The surface this nanobody covers on its target, a HicB-like protein from Pasteurellaceae, spans several strands, their adjoining loops and the side of a helix. All structures here are modeled, so every effect on binding is a prediction and none is a measurement.

Target sequence: MATKQQPNIIYIDHYPAIVSYVPELKMFRGKFLNTTGYCDFIADSVVGLYQEGKISLDEYLADCRENGIVAFEQEKQKTFTLRYDETLSELVTQQAKARGISINHLIIEAIEQHLAQRL

Starting binder: EVQLVESGGGLVQPGGSLRLSCAASGFTRPLFRRAWFRQAPGKEREFVAESVLFREPSYGASVVGRFTMSRDDSKNTVYLQMNSLRAEDTAVYYCAASRHSYRPSKYYYWGQGTLVTVSS

Co-folded model of the target and the binder:
Amino acid sequence: MATKQQPNIIYIDHYPAIVSYVPELKMFRGKFLNTTGYCDFIADSVVGLYQEGKISLDEYLADCRENGIVAFEQEKQKTFTLRYDETLSELVTQQAKARGISINHLIIEAIEQHLAQRL
Amino acid sequence: EVQLVESGGGLVQPGGSLRLSCAASGFTRPLFRRAWFRQAPGKEREFVAESVLFREPSYGASVVGRFTMSRDDSKNTVYLQMNSLRAEDTAVYYCAASRHSYRPSKYYYWGQGTLVTVSS
Repeated sequence: MATKQQPNIIYIDHYPAIVSYVPELKMFRGKFLNTTGYCDFIADSVVGLYQEGKISLDEYLADCRENGIVAFEQEKQKTFTLRYDETLSELVTQQAKARGISINHLIIEAIEQHLAQRL
Repeated sequence: EVQLVESGGGLVQPGGSLRLSCAASGFTRPLFRRAWFRQAPGKEREFVAESVLFREPSYGASVVGRFTMSRDDSKNTVYLQMNSLRAEDTAVYYCAASRHSYRPSKYYYWGQGTLVTVSS
């Protein structure tokens, strides 16, 4: 059964952090998700990851408060112009209409399905 | 006690190159941020370069394109490769470090400095 690889995520005070192994250091890196600045930590054990992550998070949040910085990014969308010929446009429009969804939604779904097959 | 020791300073001709080293010891927690600053006589300390673990290095505008910072974590040492040196690069160069990854605004550990003189 082919499955998507999920990153290793831990939670520290309800904030998610992604964990990865760093071969050069023979240690694990933690990185809090969606931060506006750097909020990283490193340890050689699971207990250490939670300890170091808590320290890093608390210091990061305090620094953000002291400097008036928003600690986490707001959800952001990317936009670009997609050009395609009239024949494809008609097919995309027909399928979106038949499913009761926007053309944007249909395209996003197609991209996601394609990436899931190749990753 | 955390100690930072710079080395590699000296006299060099304009257009020449020099490589500075900063060895760190006595720390019990990782030093996420390593940096170089410099201070010429009568001037304020100037940011030169910074390496943040897991991030791309950054450089001061006066040195970008000429200086390159690198790390050797197995020796707890950072390097500053200085190329195309100019007289205005003459200064005492200081190594700095922080345990924190979050911002470059504070460095808690500093070396004693190494003198670089660029002169004919």

Residues are numbered sequentially along each chain, with no antibody numbering scheme. Each mutant is built from and compared with the template, the best design so far.

Problem. Would swapping the template for the mutant with R29N and P30W in CDR1 and S101W in CDR3 improve predicted binding?

Solution. No, it is a setback. In the template, binder Arg29 forms a salt bridge with target Glu52 and touches Ile55, binder Pro30 rests on target Ile42, and binder Ser101 hydrogen-bonds to the backbone of target Asp40. The mutant has no reliable pose, and the edits cannot be judged separately.

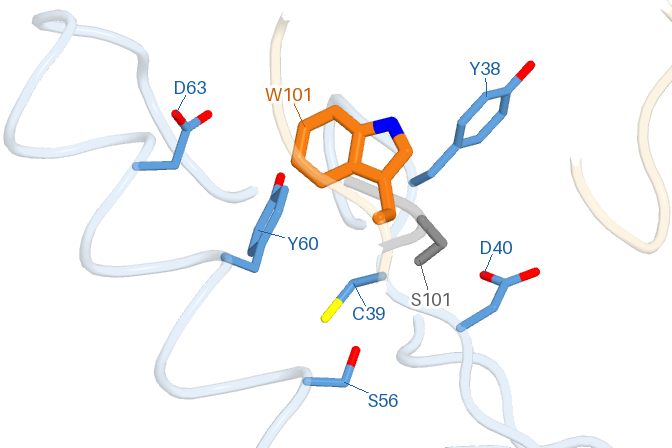
S101W near target Tyr38, Cys39 and Asp40, with the old side chain gray, the new one orange and target residues blue, as in all close-ups. Here and below, any dashes link polar atoms that lie close in one sampled model; some don't hold up in repeat predictions, and the text doesn't count them.

Problem. Where does P104S, in CDR3, land relative to the template?

Solution. On par, by prediction. Binder Pro104 has no lasting contact, and serine only grazes target Asp63. Binder Pro30 picks up target Met27, while binder Phe54 lets go of target Leu25. The proline's rigidity seems dispensable.

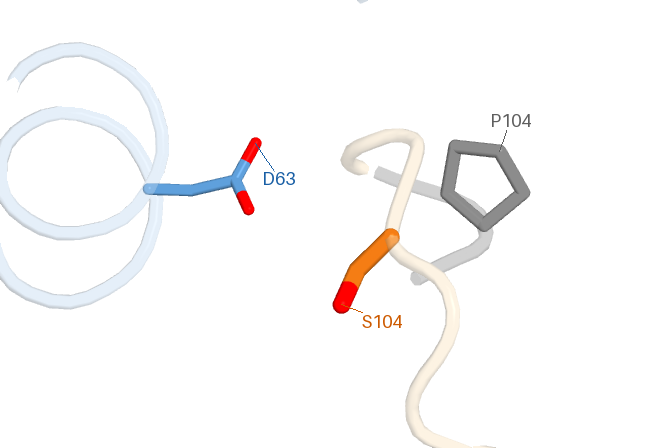
P104S beside target Asp63, with the old binder overlaid on the new pose.

Problem. If P30L and F32L in CDR1 and L53F in CDR2 were adopted, would they be worth keeping?

Solution. No, predicted binding declines. In the template, binder Phe32 lies across target Asp40, Phe41 and Ile42, with binder Pro30 and Leu53 also meeting Ile42. The mutant finds no dependable placement. Staying hydrophobic is apparently not enough, though any of these edits could be responsible.

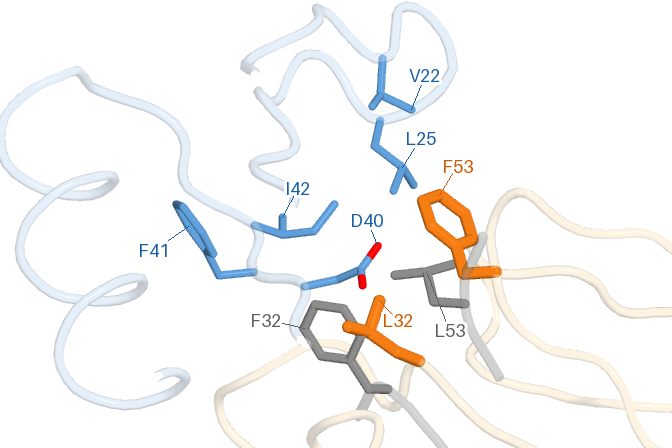
F32L and L53F near target Leu25, Asp40, Phe41 and Ile42.

Problem. Does F54Q, in CDR2, push the modeled affinity up or down?

Solution. Down. Binder Phe54 sits against target Val22, Leu25, Arg29 and Ile42, and with glutamine the pose becomes uncertain. A flexible, polar amide is probably a poor substitute for a flat ring on this largely nonpolar patch.

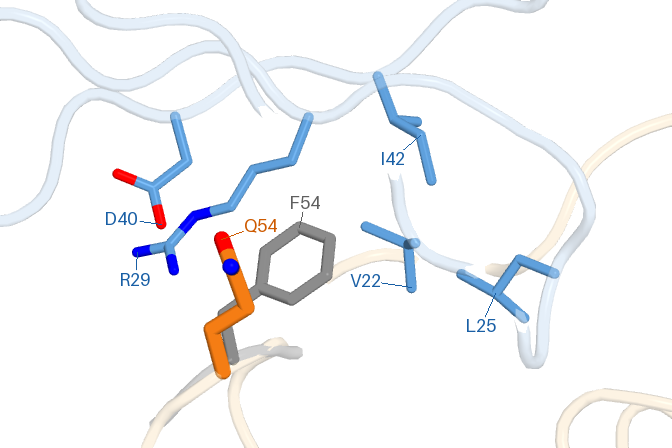
F54Q near target Val22, Leu25, Arg29 and Ile42, with the mutant overlaid on the earlier pose.

Problem. If we introduce L53R in CDR2, should we expect the binder to improve?

Solution. No, expect a decline. Binder Leu53 only brushes target Leu25, Asp40 and Ile42, yet the arginine mutant has no trustworthy pose. A long, charged side chain may fit badly beside these mostly greasy neighbors, or may disturb the loop.

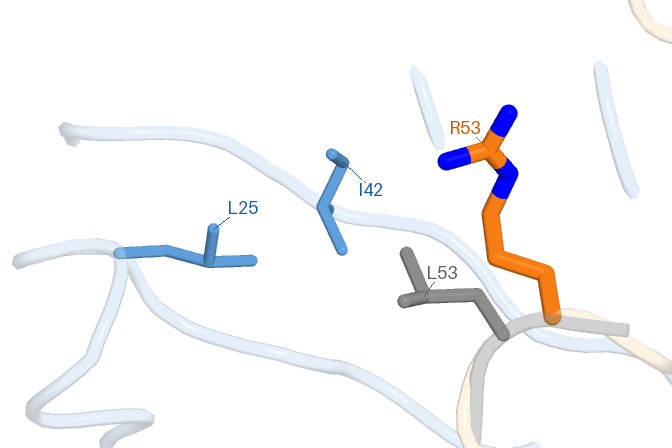
L53R near target Leu25 and Ile42.

Problem. Would P57T, in CDR2, make the binder better?

Solution. Probably not; predicted binding looks unchanged. Neither proline nor threonine holds a contact with the target, and the loop seems to tolerate the exchange.

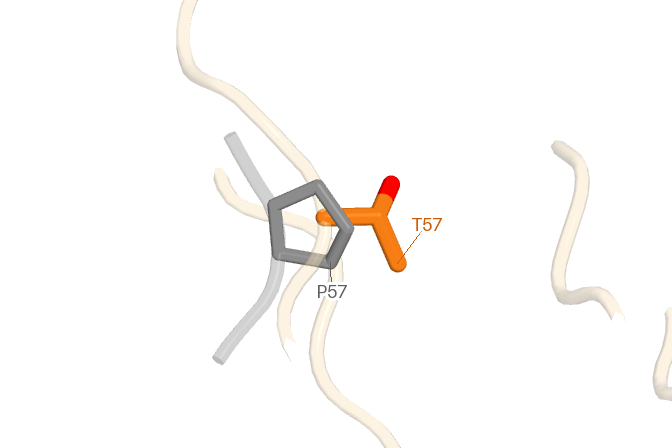
P57T, with no target residue close enough to draw.

Problem. Would trading the template for H100Y, in CDR3, give better modeled binding?

Solution. No, it is a lateral change. Binder His100 leans on target Glu59 and hydrogen-bonds to it. Tyrosine loses that bond but touches both Glu59 and Ile55 on the target helix, so the loss and gain may cancel.

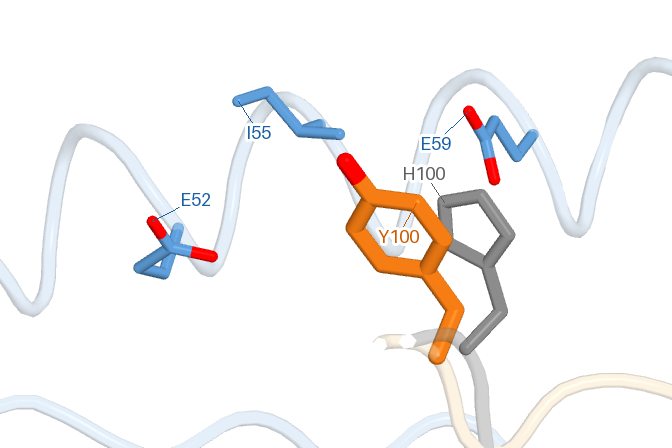
H100Y near target Glu52, Ile55 and Glu59, with the old binder overlaid on the new pose.

Problem. Where does R103E, in CDR3, stand against the template?

Solution. About level, by prediction. Binder Arg103 forms a salt bridge with target Asp63, which glutamate hardly reaches. Elsewhere, binder Arg29 gains target Met27, and target Leu25 passes from binder Phe54 to Pro30. Since even a charge reversal is tolerated, this bridge probably contributes little.

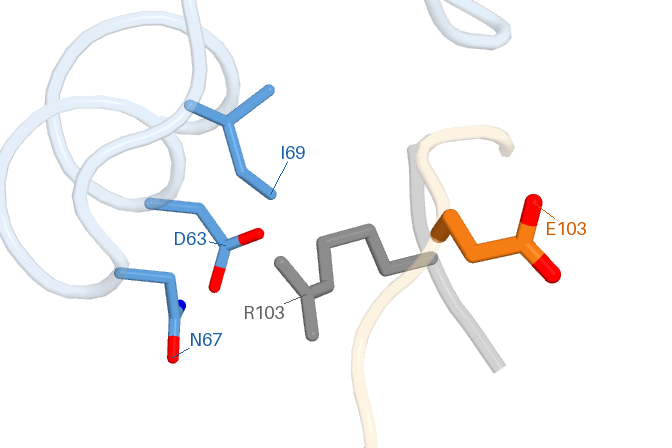
R103E near target Asp63, Asn67 and Ile69.

Problem. Would F32W in CDR1, F54R in CDR2 and H100K in CDR3 be worth keeping together?

Solution. No, predicted binding declines steeply. The edits replace both phenylalanines lying on the target's strands and the histidine bonded to target Glu59, and no credible pose emerges. Extra bulk or misplaced charge could be to blame, but no edit is isolated.

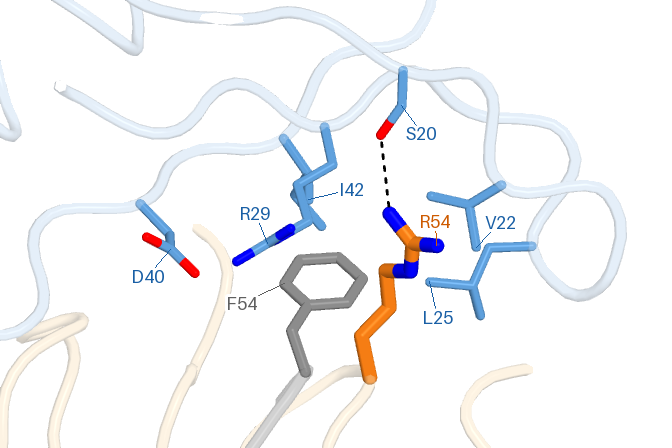
F54R near target Val22, Leu25, Arg29 and Ile42.

Problem. Do R29F in CDR1 and P104S and S105I in CDR3 move the predicted affinity up or down?

Solution. Up, and this mutant becomes the template. Binder Arg29 reached target Glu52 and Ile55; Phe29 gives up the salt bridge and spreads over target Met27, Ile42, Ala43, Asp44 and Glu52. The pose shifts, with binder Pro30 gaining target Met27 and binder Phe54 losing target Leu25. Binder positions 104 and 105 have no steady contact before or after. The ring's broad packing is a plausible cause, but R29F is not tested alone, so the credit stays shared.

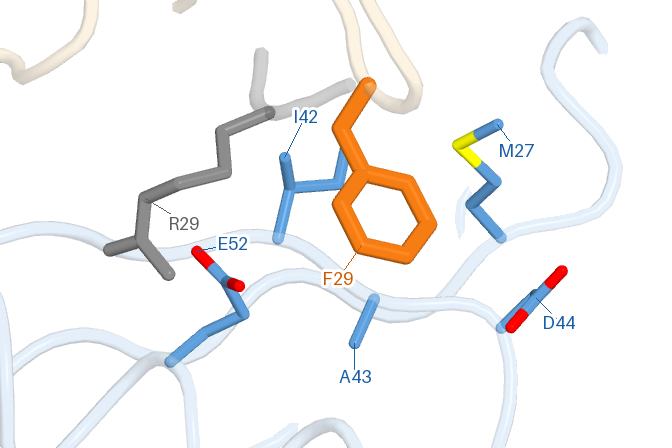
R29F among target Met27, Ile42, Ala43, Asp44 and Glu52, with the old binder overlaid on the new pose.

Problem. Should we expect F54M, in CDR2, to improve the binder?

Solution. No, a decline is expected. Binder Phe54 now rests on target Val22 and Arg29, and methionine leaves the pose unresolved. Together with the glutamine result, this suggests that the site wants the ring's shape as well as its hydrophobicity.

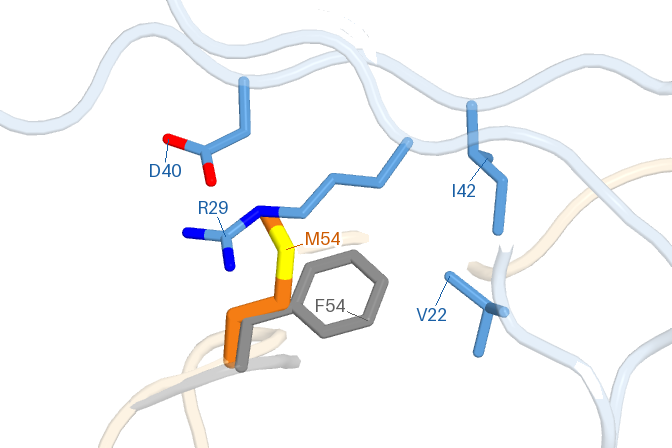
F54M near target Val22 and Arg29, with the mutant overlaid on the earlier pose.

Problem. Would H100R, in CDR3, make the binder better?

Solution. Probably yes, according to the prediction, and the edit joins the template. In the shifted pose, binder His100 only skims target Glu52, Ile55 and Glu59. Arginine forms salt bridges with the glutamates while lying against Ile55. Its long stem and positive tip appear well matched to an acidic helix face with a nonpolar center.

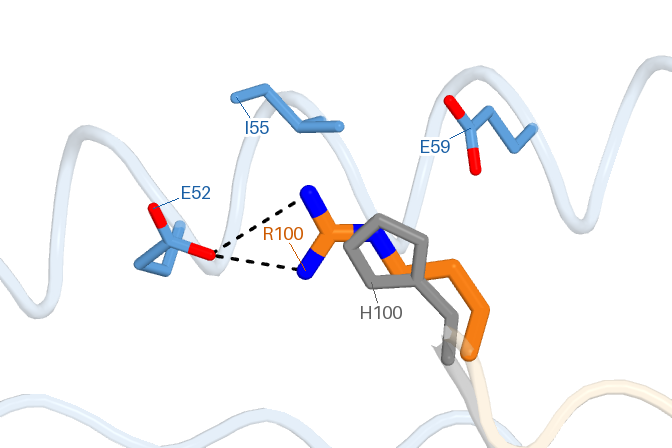
H100R beside target Glu52, Ile55 and Glu59.

Problem. Would replacing the template with F32L, in CDR1, improve predicted binding?

Solution. No, it is a large setback. Leucine keeps phenylalanine's contacts with target Asp40 and Ile42 but misses Phe41. Binder Phe29 and Pro30 also leave target Ile42, and target Asp63 trades binder Tyr102 for Ser104. The full ring seems to seat the surrounding loop against the strand.

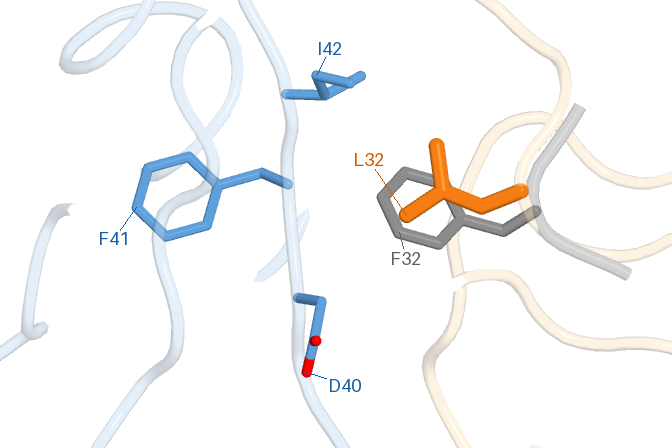
F32L beside target Asp40, Phe41 and Ile42.

Problem. Where does R100Y, in CDR3, land relative to the template?

Solution. Below it, by prediction. Tyrosine hydrogen-bonds to target Glu52 and touches Ile55 and Ser56, but arginine's salt bridges to Glu52 and Glu59 are gone. Tyrosine earlier only matched histidine, which also suggests that arginine's advantage lies in its charge and reach.

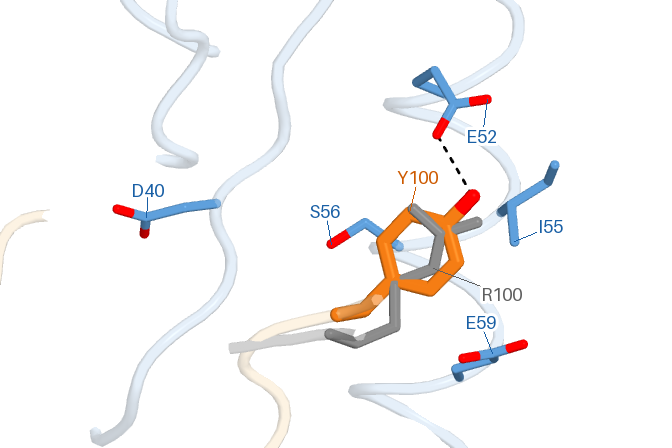
R100Y near target Glu52, Ile55, Ser56 and Glu59.

Problem. If L53R, in CDR2, were adopted on the current template, would it be worth keeping?

Solution. No, predicted binding falls sharply. Binder Leu53 now just grazes target Ile42, and arginine again yields no reliable pose. A residue with little contact can evidently still be constrained, perhaps by space or loop shape.

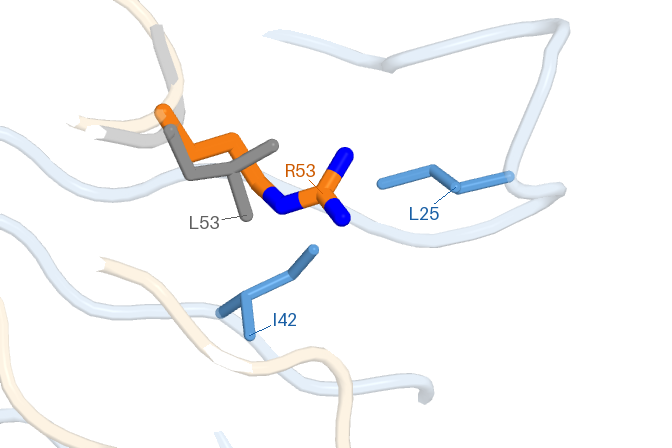
L53R near target Leu25 and Ile42.

Problem. Does S101R, in CDR3, push the computed affinity up or down?

Solution. Far down. Binder Ser101 hydrogen-bonds to the backbone of target Asp40, whereas arginine lies on target Tyr38. Binder Arg55 loses its salt bridge to target Asp40, and binder Phe29 leaves target Asp44. New hydrogen bonds, from the binder's Leu53 backbone to target Tyr38 and from binder Tyr102 to target Ser56, do not compensate. There is probably room here only for a small side chain.

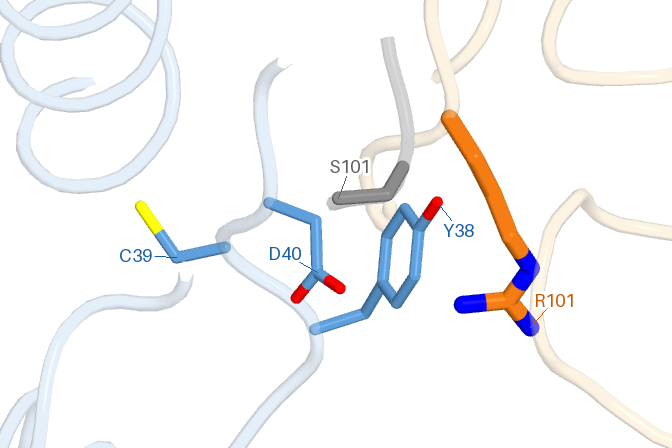
S101R near target Tyr38, Cys39 and Asp40.

Problem. If we introduce L31P in CDR1, should we expect an improvement?

Solution. Yes, improvement is expected, and the edit enters the template. Neither leucine nor proline holds a target contact. Binder Ser101 gains a hydrogen bond to the side chain of target Asp40, while binder Pro30 leaves target Ile42. Proline may stiffen the loop between binder Phe29 and Phe32, but the contacts alone do not explain the gain.

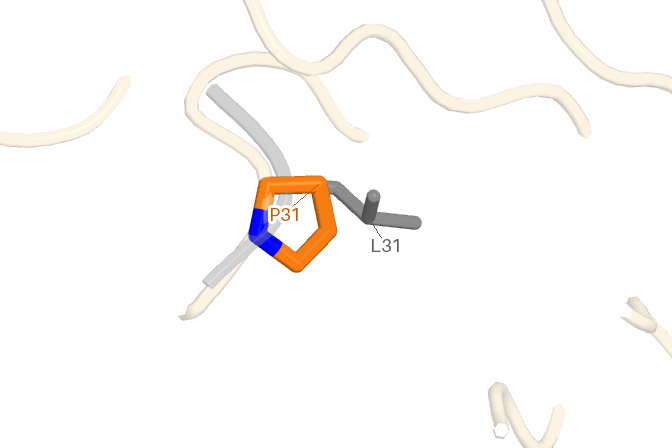
L31P, with no target residue close enough to draw.

Problem. Would R55F, in CDR2, make the binder better?

Solution. Probably not; predicted binding looks much worse. Binder Arg55 touches target Tyr38 and forms a salt bridge with Asp40, despite the nearby positive charges of target Arg29 and Lys31. Phenylalanine keeps only Tyr38, while binder Tyr107 gains target Glu59. The bridge appears to outweigh any relief from repulsion.

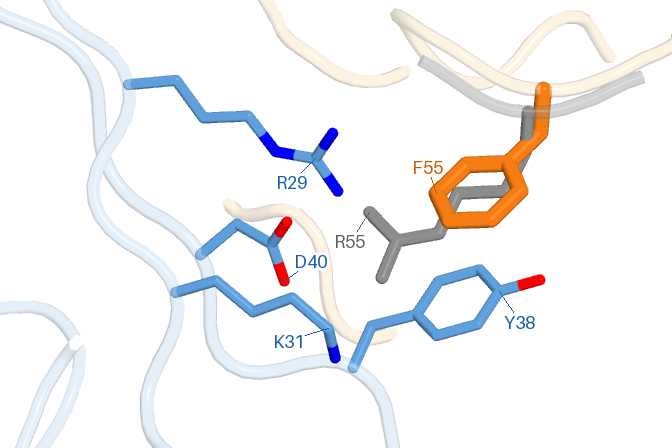
R55F near target Arg29, Lys31, Tyr38 and Asp40.

The best design carries R29F, L31P, H100R, P104S and S105I. It is predicted to bind far better than the starting binder, with moderate confidence in its interface.

Final binder: EVQLVESGGGLVQPGGSLRLSCAASGFTFPPFRRAWFRQAPGKEREFVAESVLFREPSYGASVVGRFTMSRDDSKNTVYLQMNSLRAEDTAVYYCAASRRSYRSIKYYYWGQGTLVTVSS

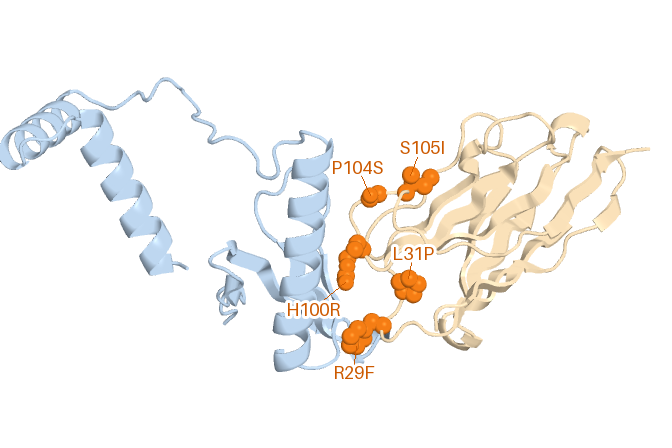
The final complex, with the target pale blue, the binder pale orange and the side chains that differ from the start as orange spheres.

On this target's strands, the predictions favor aromatic rings: binder Phe32 over target Asp40, Phe41 and Ile42, binder Phe54 against target Val22 and Arg29, and, less certainly, binder Phe29 near target Met27 and Ala43. Target Asp40 is best served by an arginine at binder position 55 and a small hydrogen-bonding serine at 101. On the helix, they favor arginine at binder position 100, spanning target Glu52 and Glu59. They also favor proline at binder position 31, apparently for loop shape. Binder positions 57, 103 and 104 tolerate the changes tried. The predictions argue against trading the rings at binder positions 32 and 54 for flexible chains, placing arginine at 53 or 101, or replacing the arginines at 55 and 100 with aromatics.